# Shaping a minibinder against a bacterial nucleotidyltransferase domain

The target is a bacterial nucleotidyltransferase domain-containing protein.

Target sequence: MVRRKIGLEKILAQFITETKKRIPVQKIILFGSYAKGTPKKWSDIDIAVISPKFADMDDLERIRLLLDCAHRIKCEPPVDIETFGYTPEEYENAGYFEFLGVIKKTGKVIYEN

Starting binder: MLRRILEELEGMGEDELEYELELLFRLLRILHREFDTFLNLVREVLSNPDSDEETIREAREAYKSKTKNFENQSRKTIKKIIEVFIALRQ

Predicted starting complex, target first:
């Protein structure tokens, strides 16, 4: 219990640090099973990043940037991080039937500028 | 024109093409996850007896547009994956 939580906090801190090196970050949100406290051994860590810089990027460019951040994280055993990039405007305007709407309602803000 | 496109992909190194595949597979995973989440939201609305007619109408309209978008984006992504695999064989 405590050991697993400590490992997660270190992973999240590294991801936050690496992402802030590359883009201005308004908000980072942990969601999915790790936010609910019900992860399984092979569960992905689900992270959404809110940045005004994503307005200049298409979906693949956003995934590329965030995957580069995720690849710099060192953890044992390795865990997959699934990353999602959104603009502040997309975050503010997220509707009920949108994936970001679910993230907004159920996620845990782990960083906010 | 087709041969030229394939030659441009061939100009990328093997490591670059493999990374492009990883990005495309991640995009495909995201598209599926977004659509599955949407379907679960629709199921919740349609199975809830307290949903009003406006909410049900919104779910039906969203279902139509999001299904079409999912089909189009998935097909486009799969086509690109195949093109990258072809480039890797050369």
């Amino acid at each position: 219990m405590v050991r697993r939580k400590i490992g997660l906090e270190k992973i999240l801190a590294q991801f936050i640090t690496e992402t802030k090196k590359r883009i201005p970050v308004q908000k980072i949100i942990l969601f999915g099973s790790y936010a609910k406290g019900t992860p399984k051994k092979w569960s992905d860590i689900d992270i959404a990043v809110i940045s005004p810089k994503f307005a200049d990027m298409d979906d693949l460019e956003r995934i590329r940037l965030l995957l580069d951040c995720a690849h710099r994280i060192k953890c044992e055993p390795p865990v997959d991080i699934e990353t999602f990039g959104y603009t502040p405007e997309e975050y503010e305007n997220a509707g009920y039937f949108e994936f970001l709407g679910v993230i907004k309602k159920t996620g845990k803000v782990i960083y906010e500028n | 024109m087709l041969r030229r496109i394939l030659e441009e992909l061939e100009g990328m190194g093997e490591d670059e093409l493999e990374y492009e595949l990883e990005l495309l597979f991640r995009l495909l995973r995201i598209l599926h996850r977004e659509f599955d989440t949407f379907l679960n939201l629709v199921r919740e609305v349609l199975s809830n007896p307290d949903s009003d007619e406006e909410t049900i109408r919104e779910a039906r309209e969203a279902y139509k547009s999001k299904t079409k978008n999912f089909e189009n984006q998935s097909r486009k992504t799969i086509k690109k994956i195949i093109e990258v695999f072809i480039a890797l064989r050369q």

All structures and outcomes here are computed predictions, and none has been confirmed by experiment.

## The middle of binder helix 2

What does L24Y+R29Y+A59V, spanning helices 2 and 3, do to the starting binder?

Prediction: The variant ranks worse, so the start remains the current lead. Binder Y24 and V59 keep their predecessors' contacts with target L60 and F97, respectively. Binder Y29 rests against target E82 but cannot form arginine's salt bridges to D80 and E82, and neighboring bridges rearrange. The lost charge may matter in this setting, though it is not tested alone.

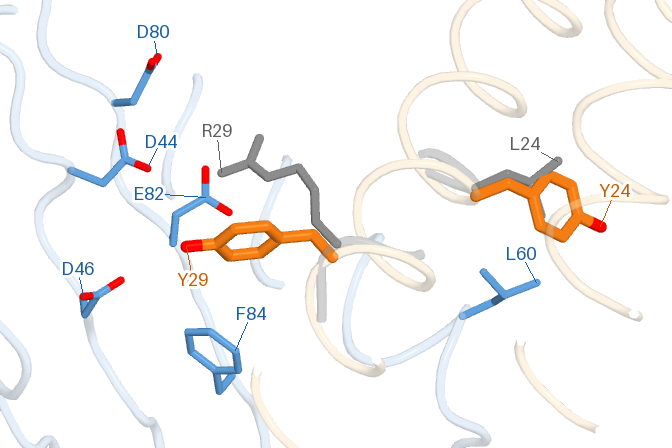
R29Y and L24Y are shown with old side chains in gray, new ones in orange, and target residues including L60, D80 and E82 in blue. Each close-up shows one of several predicted models, with close polar atoms joined by dashes; some don't hold up in repeat predictions, and the text doesn't count them.

How does I30M+L31Y+E34Q, all in helix 2, fare?

Prediction: Computed binding goes up, and this variant becomes the current lead. The longer M30 keeps target I63 and F84 and also reaches D59. Where L31 had no stable partner, Y31 lies against target D59 and hydrogen-bonds to it. Q34 stays on target F99 while shedding a negative charge near an acidic surface. Any of these changes could contribute.

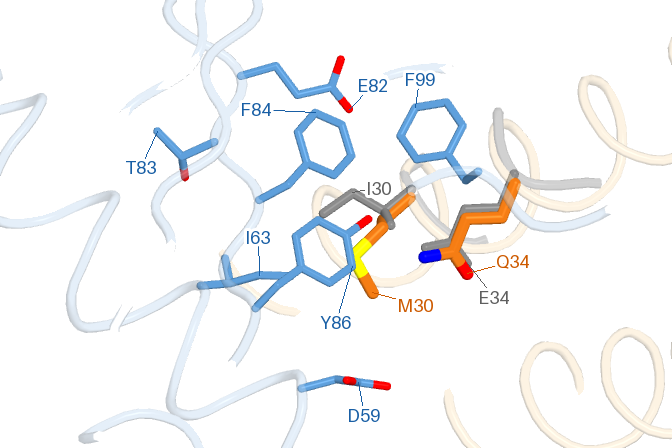
I30M and E34Q appear with target D59, I63, F84 and F99.

## Along the target helix from D59 to H71

What follows from L23Y+E44A+E58D, in helices 2 and 3?

Prediction: It ranks about the same and is not kept. Binder Y23 gains a hydrogen bond to target D68 but gives up leucine's contact with I63, while binder Y19 leaves target L67. Gains and losses may cancel. Binder positions 44 and 58 are at most on the fringe of the interface.

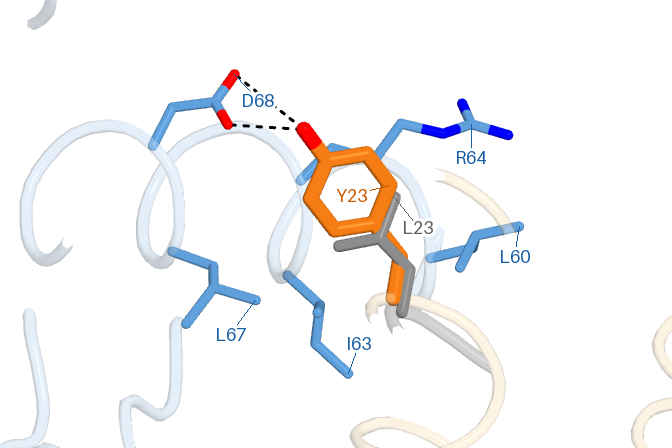
L23Y is shown beside target I63, R64, L67 and D68.

What happens with L23V+Y31H+V42F+K66R, in the same two helices?

Prediction: The set is predicted to weaken binding, and the current lead stays. The shorter V23 no longer reaches target L67, and H31 loses tyrosine's hold on target D59. Binder F42 only grazes target F97, where valine sat snugly, while R66 preserves lysine's contact with that ring. With several losses together, the cause is uncertain.

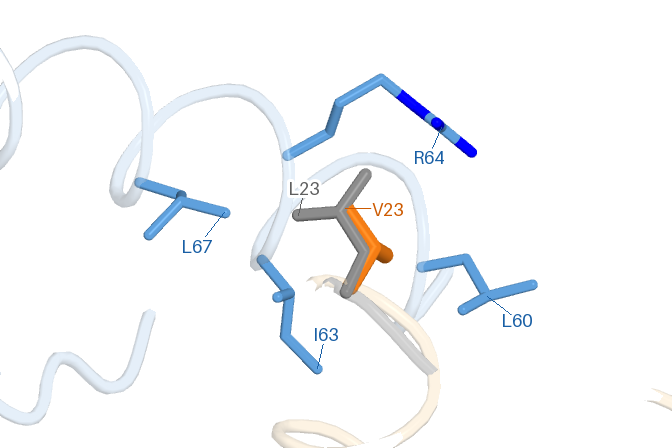
L23V appears with target I63, R64 and L67.

How does helix 2 respond to L23Y+R29Y+R33E+Q34Y?

Prediction: Computed binding is about level, and nothing is carried forward. Replacing the binder's arginines removes their salt bridges to target D44, D46, D80 and E82, and puts E33 near the like charge of E82. Meanwhile Y23 hydrogen-bonds to target D68, and Y34 adds contact with target F84 and a hydrogen bond to Y86. These gains may offset the lost charge pairing.

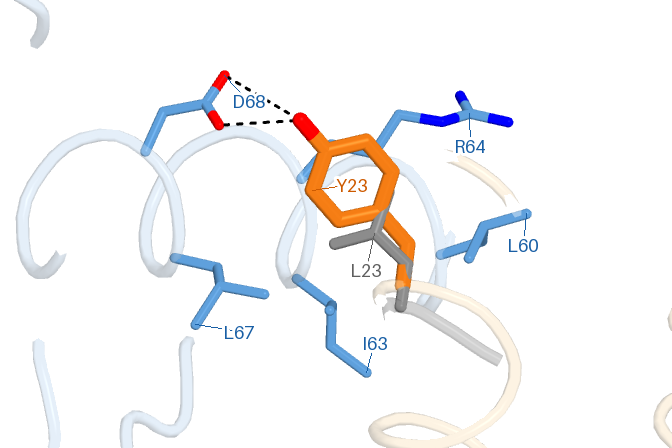
L23Y is drawn among target L60, R64, L67 and D68.

What is the effect of L23Q+L27K+L41M+V42F, along helix 2?

Prediction: It is predicted to destabilize the complex greatly and is dropped. Q23 hydrogen-bonds to target R64 but abandons I63 and L67. K27 brings a charge against the nonpolar target residues L60 and I63. Burying polar groups costs them their interactions with water, a plausible penalty here. Binder M41 retains leucine's partners, whereas F42 loses target F97.

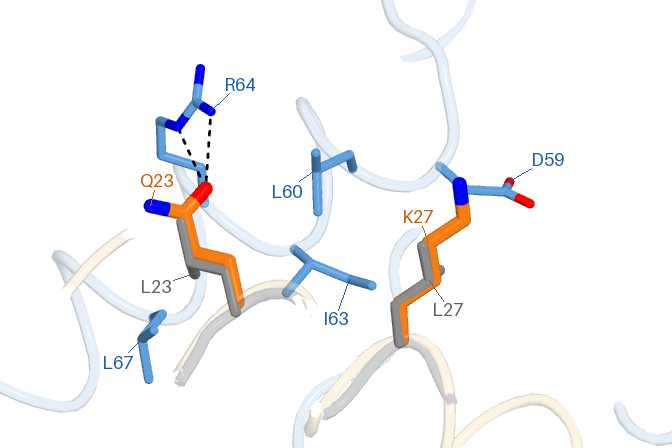
L23Q and L27K are shown with target L60, I63, R64 and L67.

## The target's acidic patch and neighboring helix

What does R29K+R33F+L41M do in helix 2?

Prediction: Computed binding goes down, so the current lead stands. K29 pairs with target D44 and E82 but loses D80. F33 covers target F84 and F99 as arginine did, yet cannot form salt bridges to D46 and E82. M41 keeps the same partners. Losing charge pairs with little in return may explain the decline.

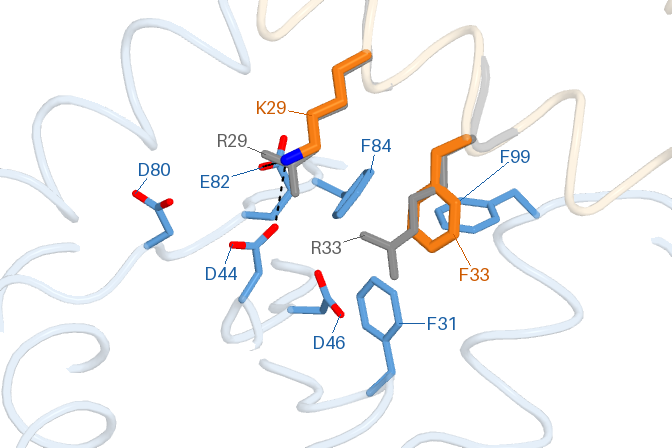
R33F and R29K appear with target D44, D46, D80, E82, F84 and F99.

Where does E22D+L27M+E58D, in helices 2 and 3, rank?

Prediction: It ranks alongside the current lead without replacing it. The shorter D22 only brushes target L67, and binder D58 remains marginal. M27 meets target D59, L60 and I63 just as leucine does, suggesting that another flexible nonpolar side chain can serve here.

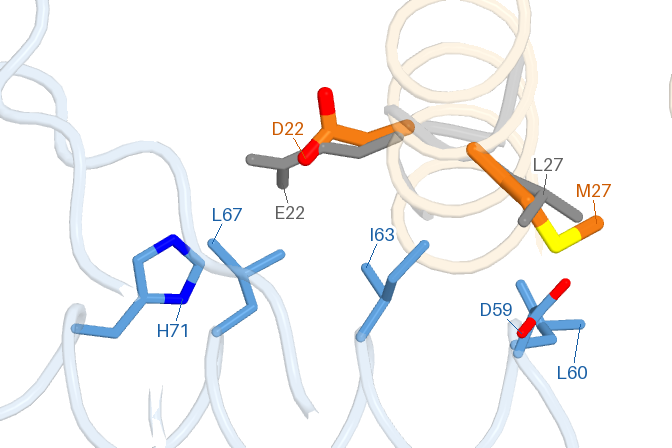
L27M and E22D are drawn with target D59, L60, I63 and L67.

What comes of R26K+Q34M+F38M+E44L, all in helix 2?

Prediction: Computed binding hardly moves, and the variant is set aside. K26 keeps target L67 but loses arginine's contact with I63, salt bridge to D80 and hydrogen bond to the I81 backbone. Binder M34 stays on target F99, M38 largely withdraws from target F97, and L44 finds no partner. The contacts do not explain why these losses cost so little.

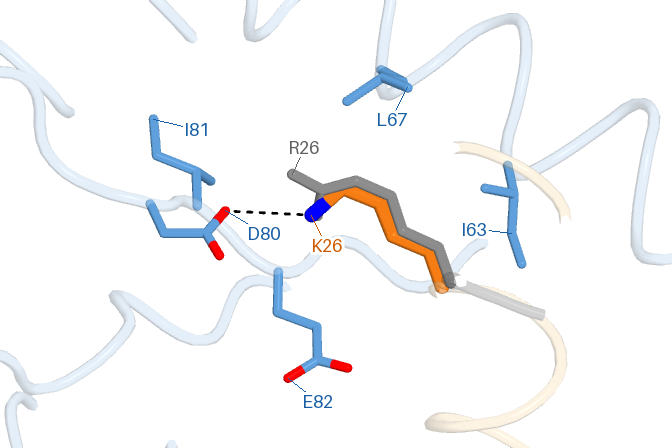
R26K is shown near target I63, L67, D80 and I81.

How does Y19F+L23A+R26K+V42Y, also in helix 2, compare?

Prediction: It is predicted to strengthen binding and becomes the current lead. Without tyrosine's hydroxyl, F19 keeps target L67 and H71 and also lies against R64 and D68. The small A23 only skims that target helix, perhaps letting the ring settle. K26 trades its links to target I63, D80 and I81 for a salt bridge to E82, which binder R33 releases. Y42 makes less contact with target F97 than valine did. The gain belongs to the combination.

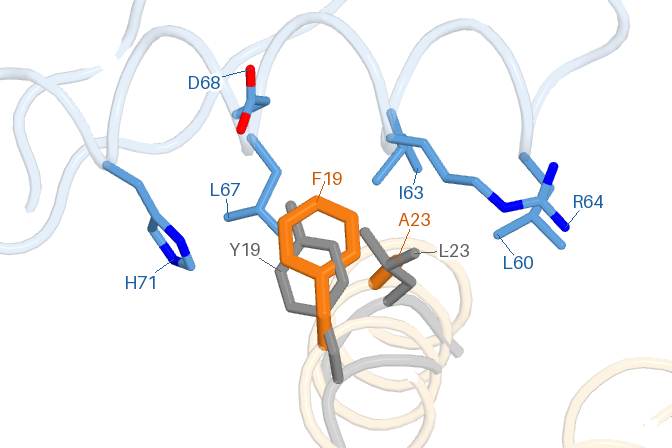
Y19F and L23A appear with target R64, L67, D68 and H71.

What does R29K+T55L+N72A, in helices 2 and 3, do to this lead?

Prediction: The ranking is about the same, and the changes are not kept. K29 preserves arginine's salt bridges to target D44 and E82. Binder L55 newly touches target F97 without evident benefit, and position 72 stays clear of the interface.

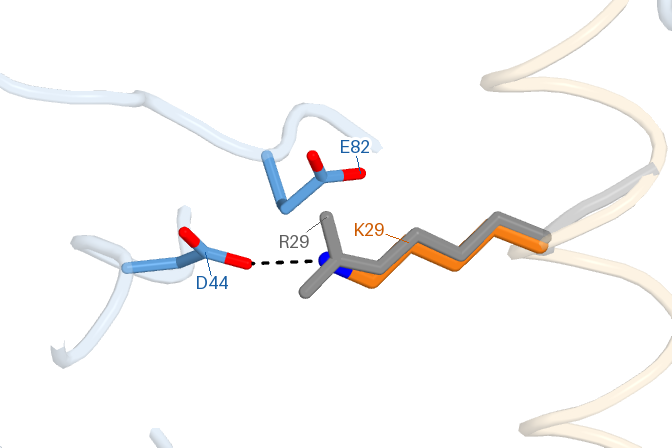
R29K is drawn with target D44 and E82.

And R29K+N48D+R75K, which takes in a loop and helix 3?

Prediction: Computed binding holds steady, leaving the current lead in place. Lysine again pairs with target D44 and E82, suggesting that either positive side chain suits this spot. Binder positions 48 and 75 have no lasting target contact before or after, although binder V45 picks up target Y96.

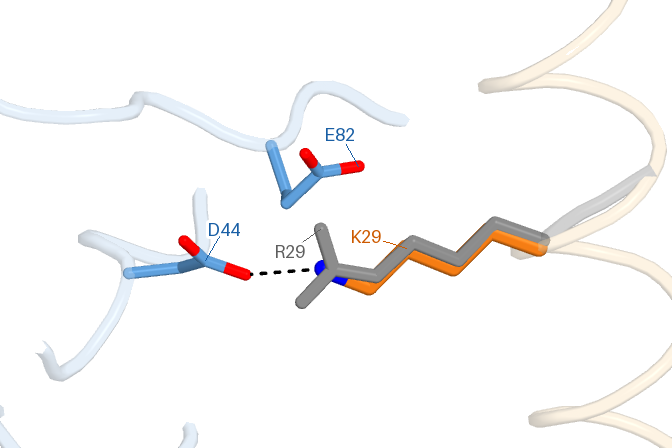
Target D44 and E82 are shown beside R29K.

What results from L27I+R29L+Y31K+L41P in helix 2?

Prediction: The variant ranks far worse and is discarded. I27 loses target I63, and the uncharged L29 forfeits the bridges to target D44 and E82. K31 swaps tyrosine's interactions with target D59 for a salt bridge. P41 loses target Y96, while binder T37 leaves target V102 and binder F38 and V45 leave target F97. Proline lacks the backbone hydrogen-bond donor a helix needs, so distortion may underlie these neighboring losses.

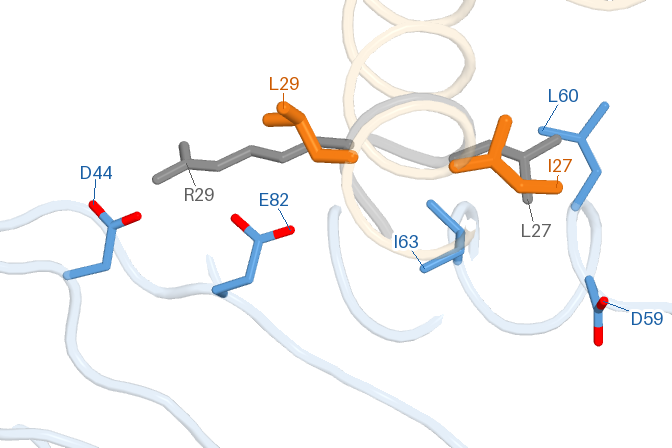
L27I and R29L appear with target D44, D59, L60, I63 and E82.

How does L27F+R33E+K66P, across helices 2 and 3, turn out?

Prediction: Computed binding goes down sharply, and the current lead is retained. The bulkier F27 keeps leucine's partners, but binder M30 loses target I63. E33 gives up arginine's bridge to target D46 and contact with F84. P66 replaces a marginal lysine and may disturb helix 3. Since R33E also appeared in a neutral variant, charge reversal alone is an uncertain explanation.

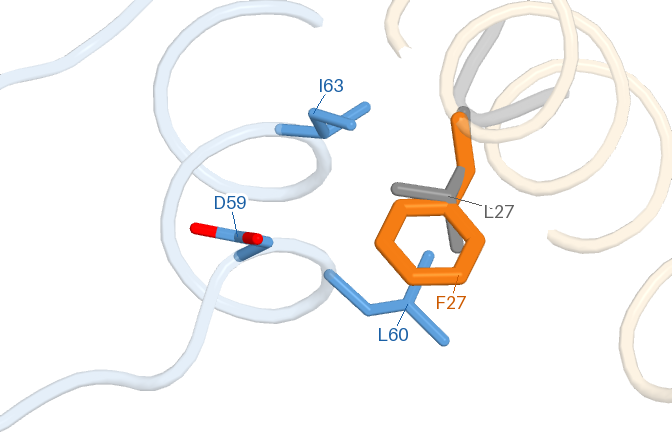
L27F is shown with target D59, L60 and I63.

## The target's aromatic loop and the binder's periphery

What happens with E7R+R29K+L41I+N72R, spread over all three helices?

Prediction: It ranks about level and is not adopted. I41 contacts target Y96 and F97 as leucine does, although binder V45 slips off F97. K29 maintains the charge pairing, and binder R7 and R72 do not engage the target.

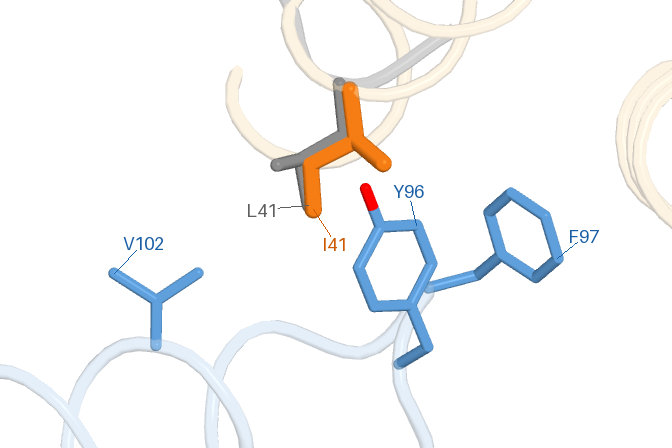
L41I appears with target Y96, F97 and V102.

What about F25L+F70H+K76E, in helices 2 and 3?

Prediction: The predicted stability of the complex is essentially unchanged, and the current lead stays. None of these binder positions holds a target contact with either side chain, which probably explains the tolerance.

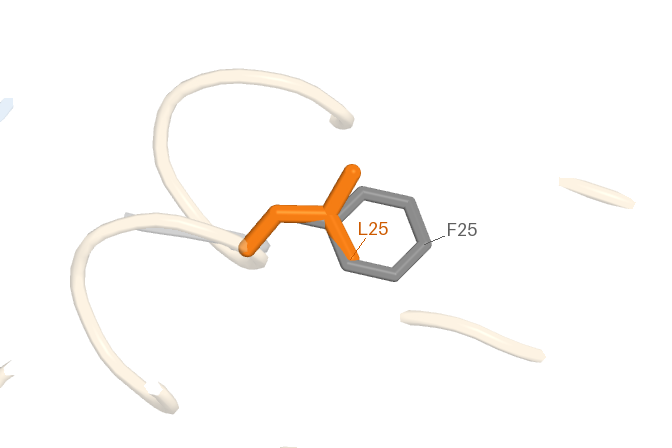
F25L is shown with no target residue near enough to draw.

How does G11R+R29K+L41I+S47G, in a loop and helix 2, fare?

Prediction: Computed binding stays much the same, so the variant is not kept. K29 still pairs with target D44 and E82, and I41 still rests on target Y96 and F97. Both changes conserve the local chemistry, while binder positions 11 and 47 remain outside the interface.

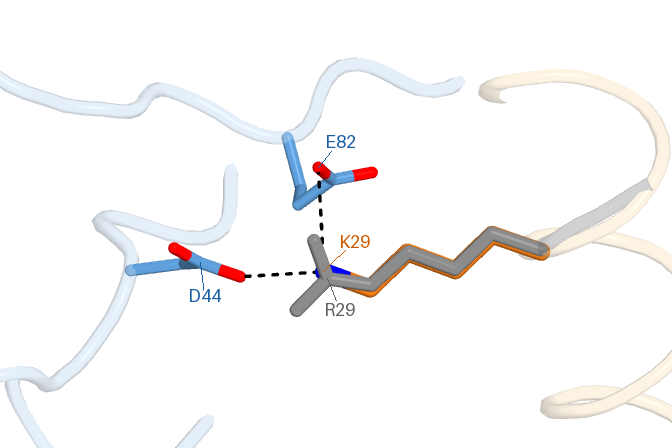
R29K appears next to target D44 and E82.

## The whole interface

The best design combines I30M+L31Y+E34Q with Y19F+L23A+R26K+V42Y. It ranks better than the start, and its interface is predicted with confidence.

Final binder: MLRRILEELEGMGEDELEFELEALFKLLRMYHRQFDTFLNLYREVLSNPDSDEETIREAREAYKSKTKNFENQSRKTIKKIIEVFIALRQ

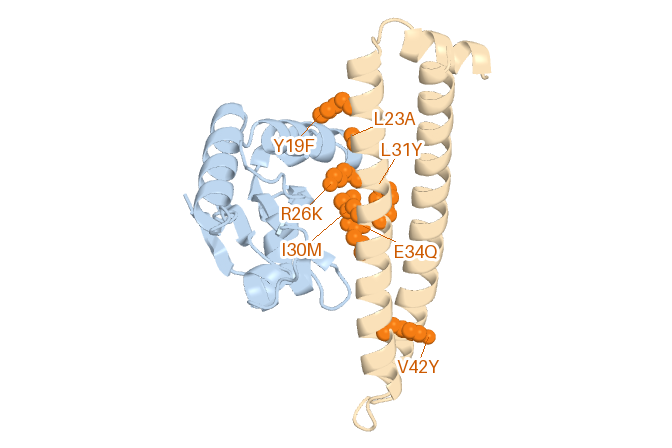
The final complex shows the target in pale blue and the binder in pale orange, with side chains that differ from the start as orange spheres.

The predictions favor a binder whose intact helix 2 spans three target surfaces. Against the target helix from D59 to H71, they favor nonpolar binder residues F19, L24, L27 and M30, with Y31 hydrogen-bonding to target D59 and E20 pairing with target R64. A small A23 works alongside F19, and methionine is tolerated at 27.

Facing target D44, D46 and E82, the favored design has positive side chains at binder positions 26, 29 and 33. Lysine or arginine serves at 29, and R33 also lies against target F84 and F99. Around target Y96, F97 and F99, the predictions favor uncharged binder residues: Q34, T37 and the hydrophobic F38, L41, V45 and A59, with isoleucine acceptable at 41.

The largest predicted losses accompany prolines within helices, or polar side chains at binder positions 23 and 27 together. Giving up Y31, or removing salt bridges without compensating contacts, also goes with poorer rankings. Because every variant combines several changes, these preferences for individual positions remain inferences.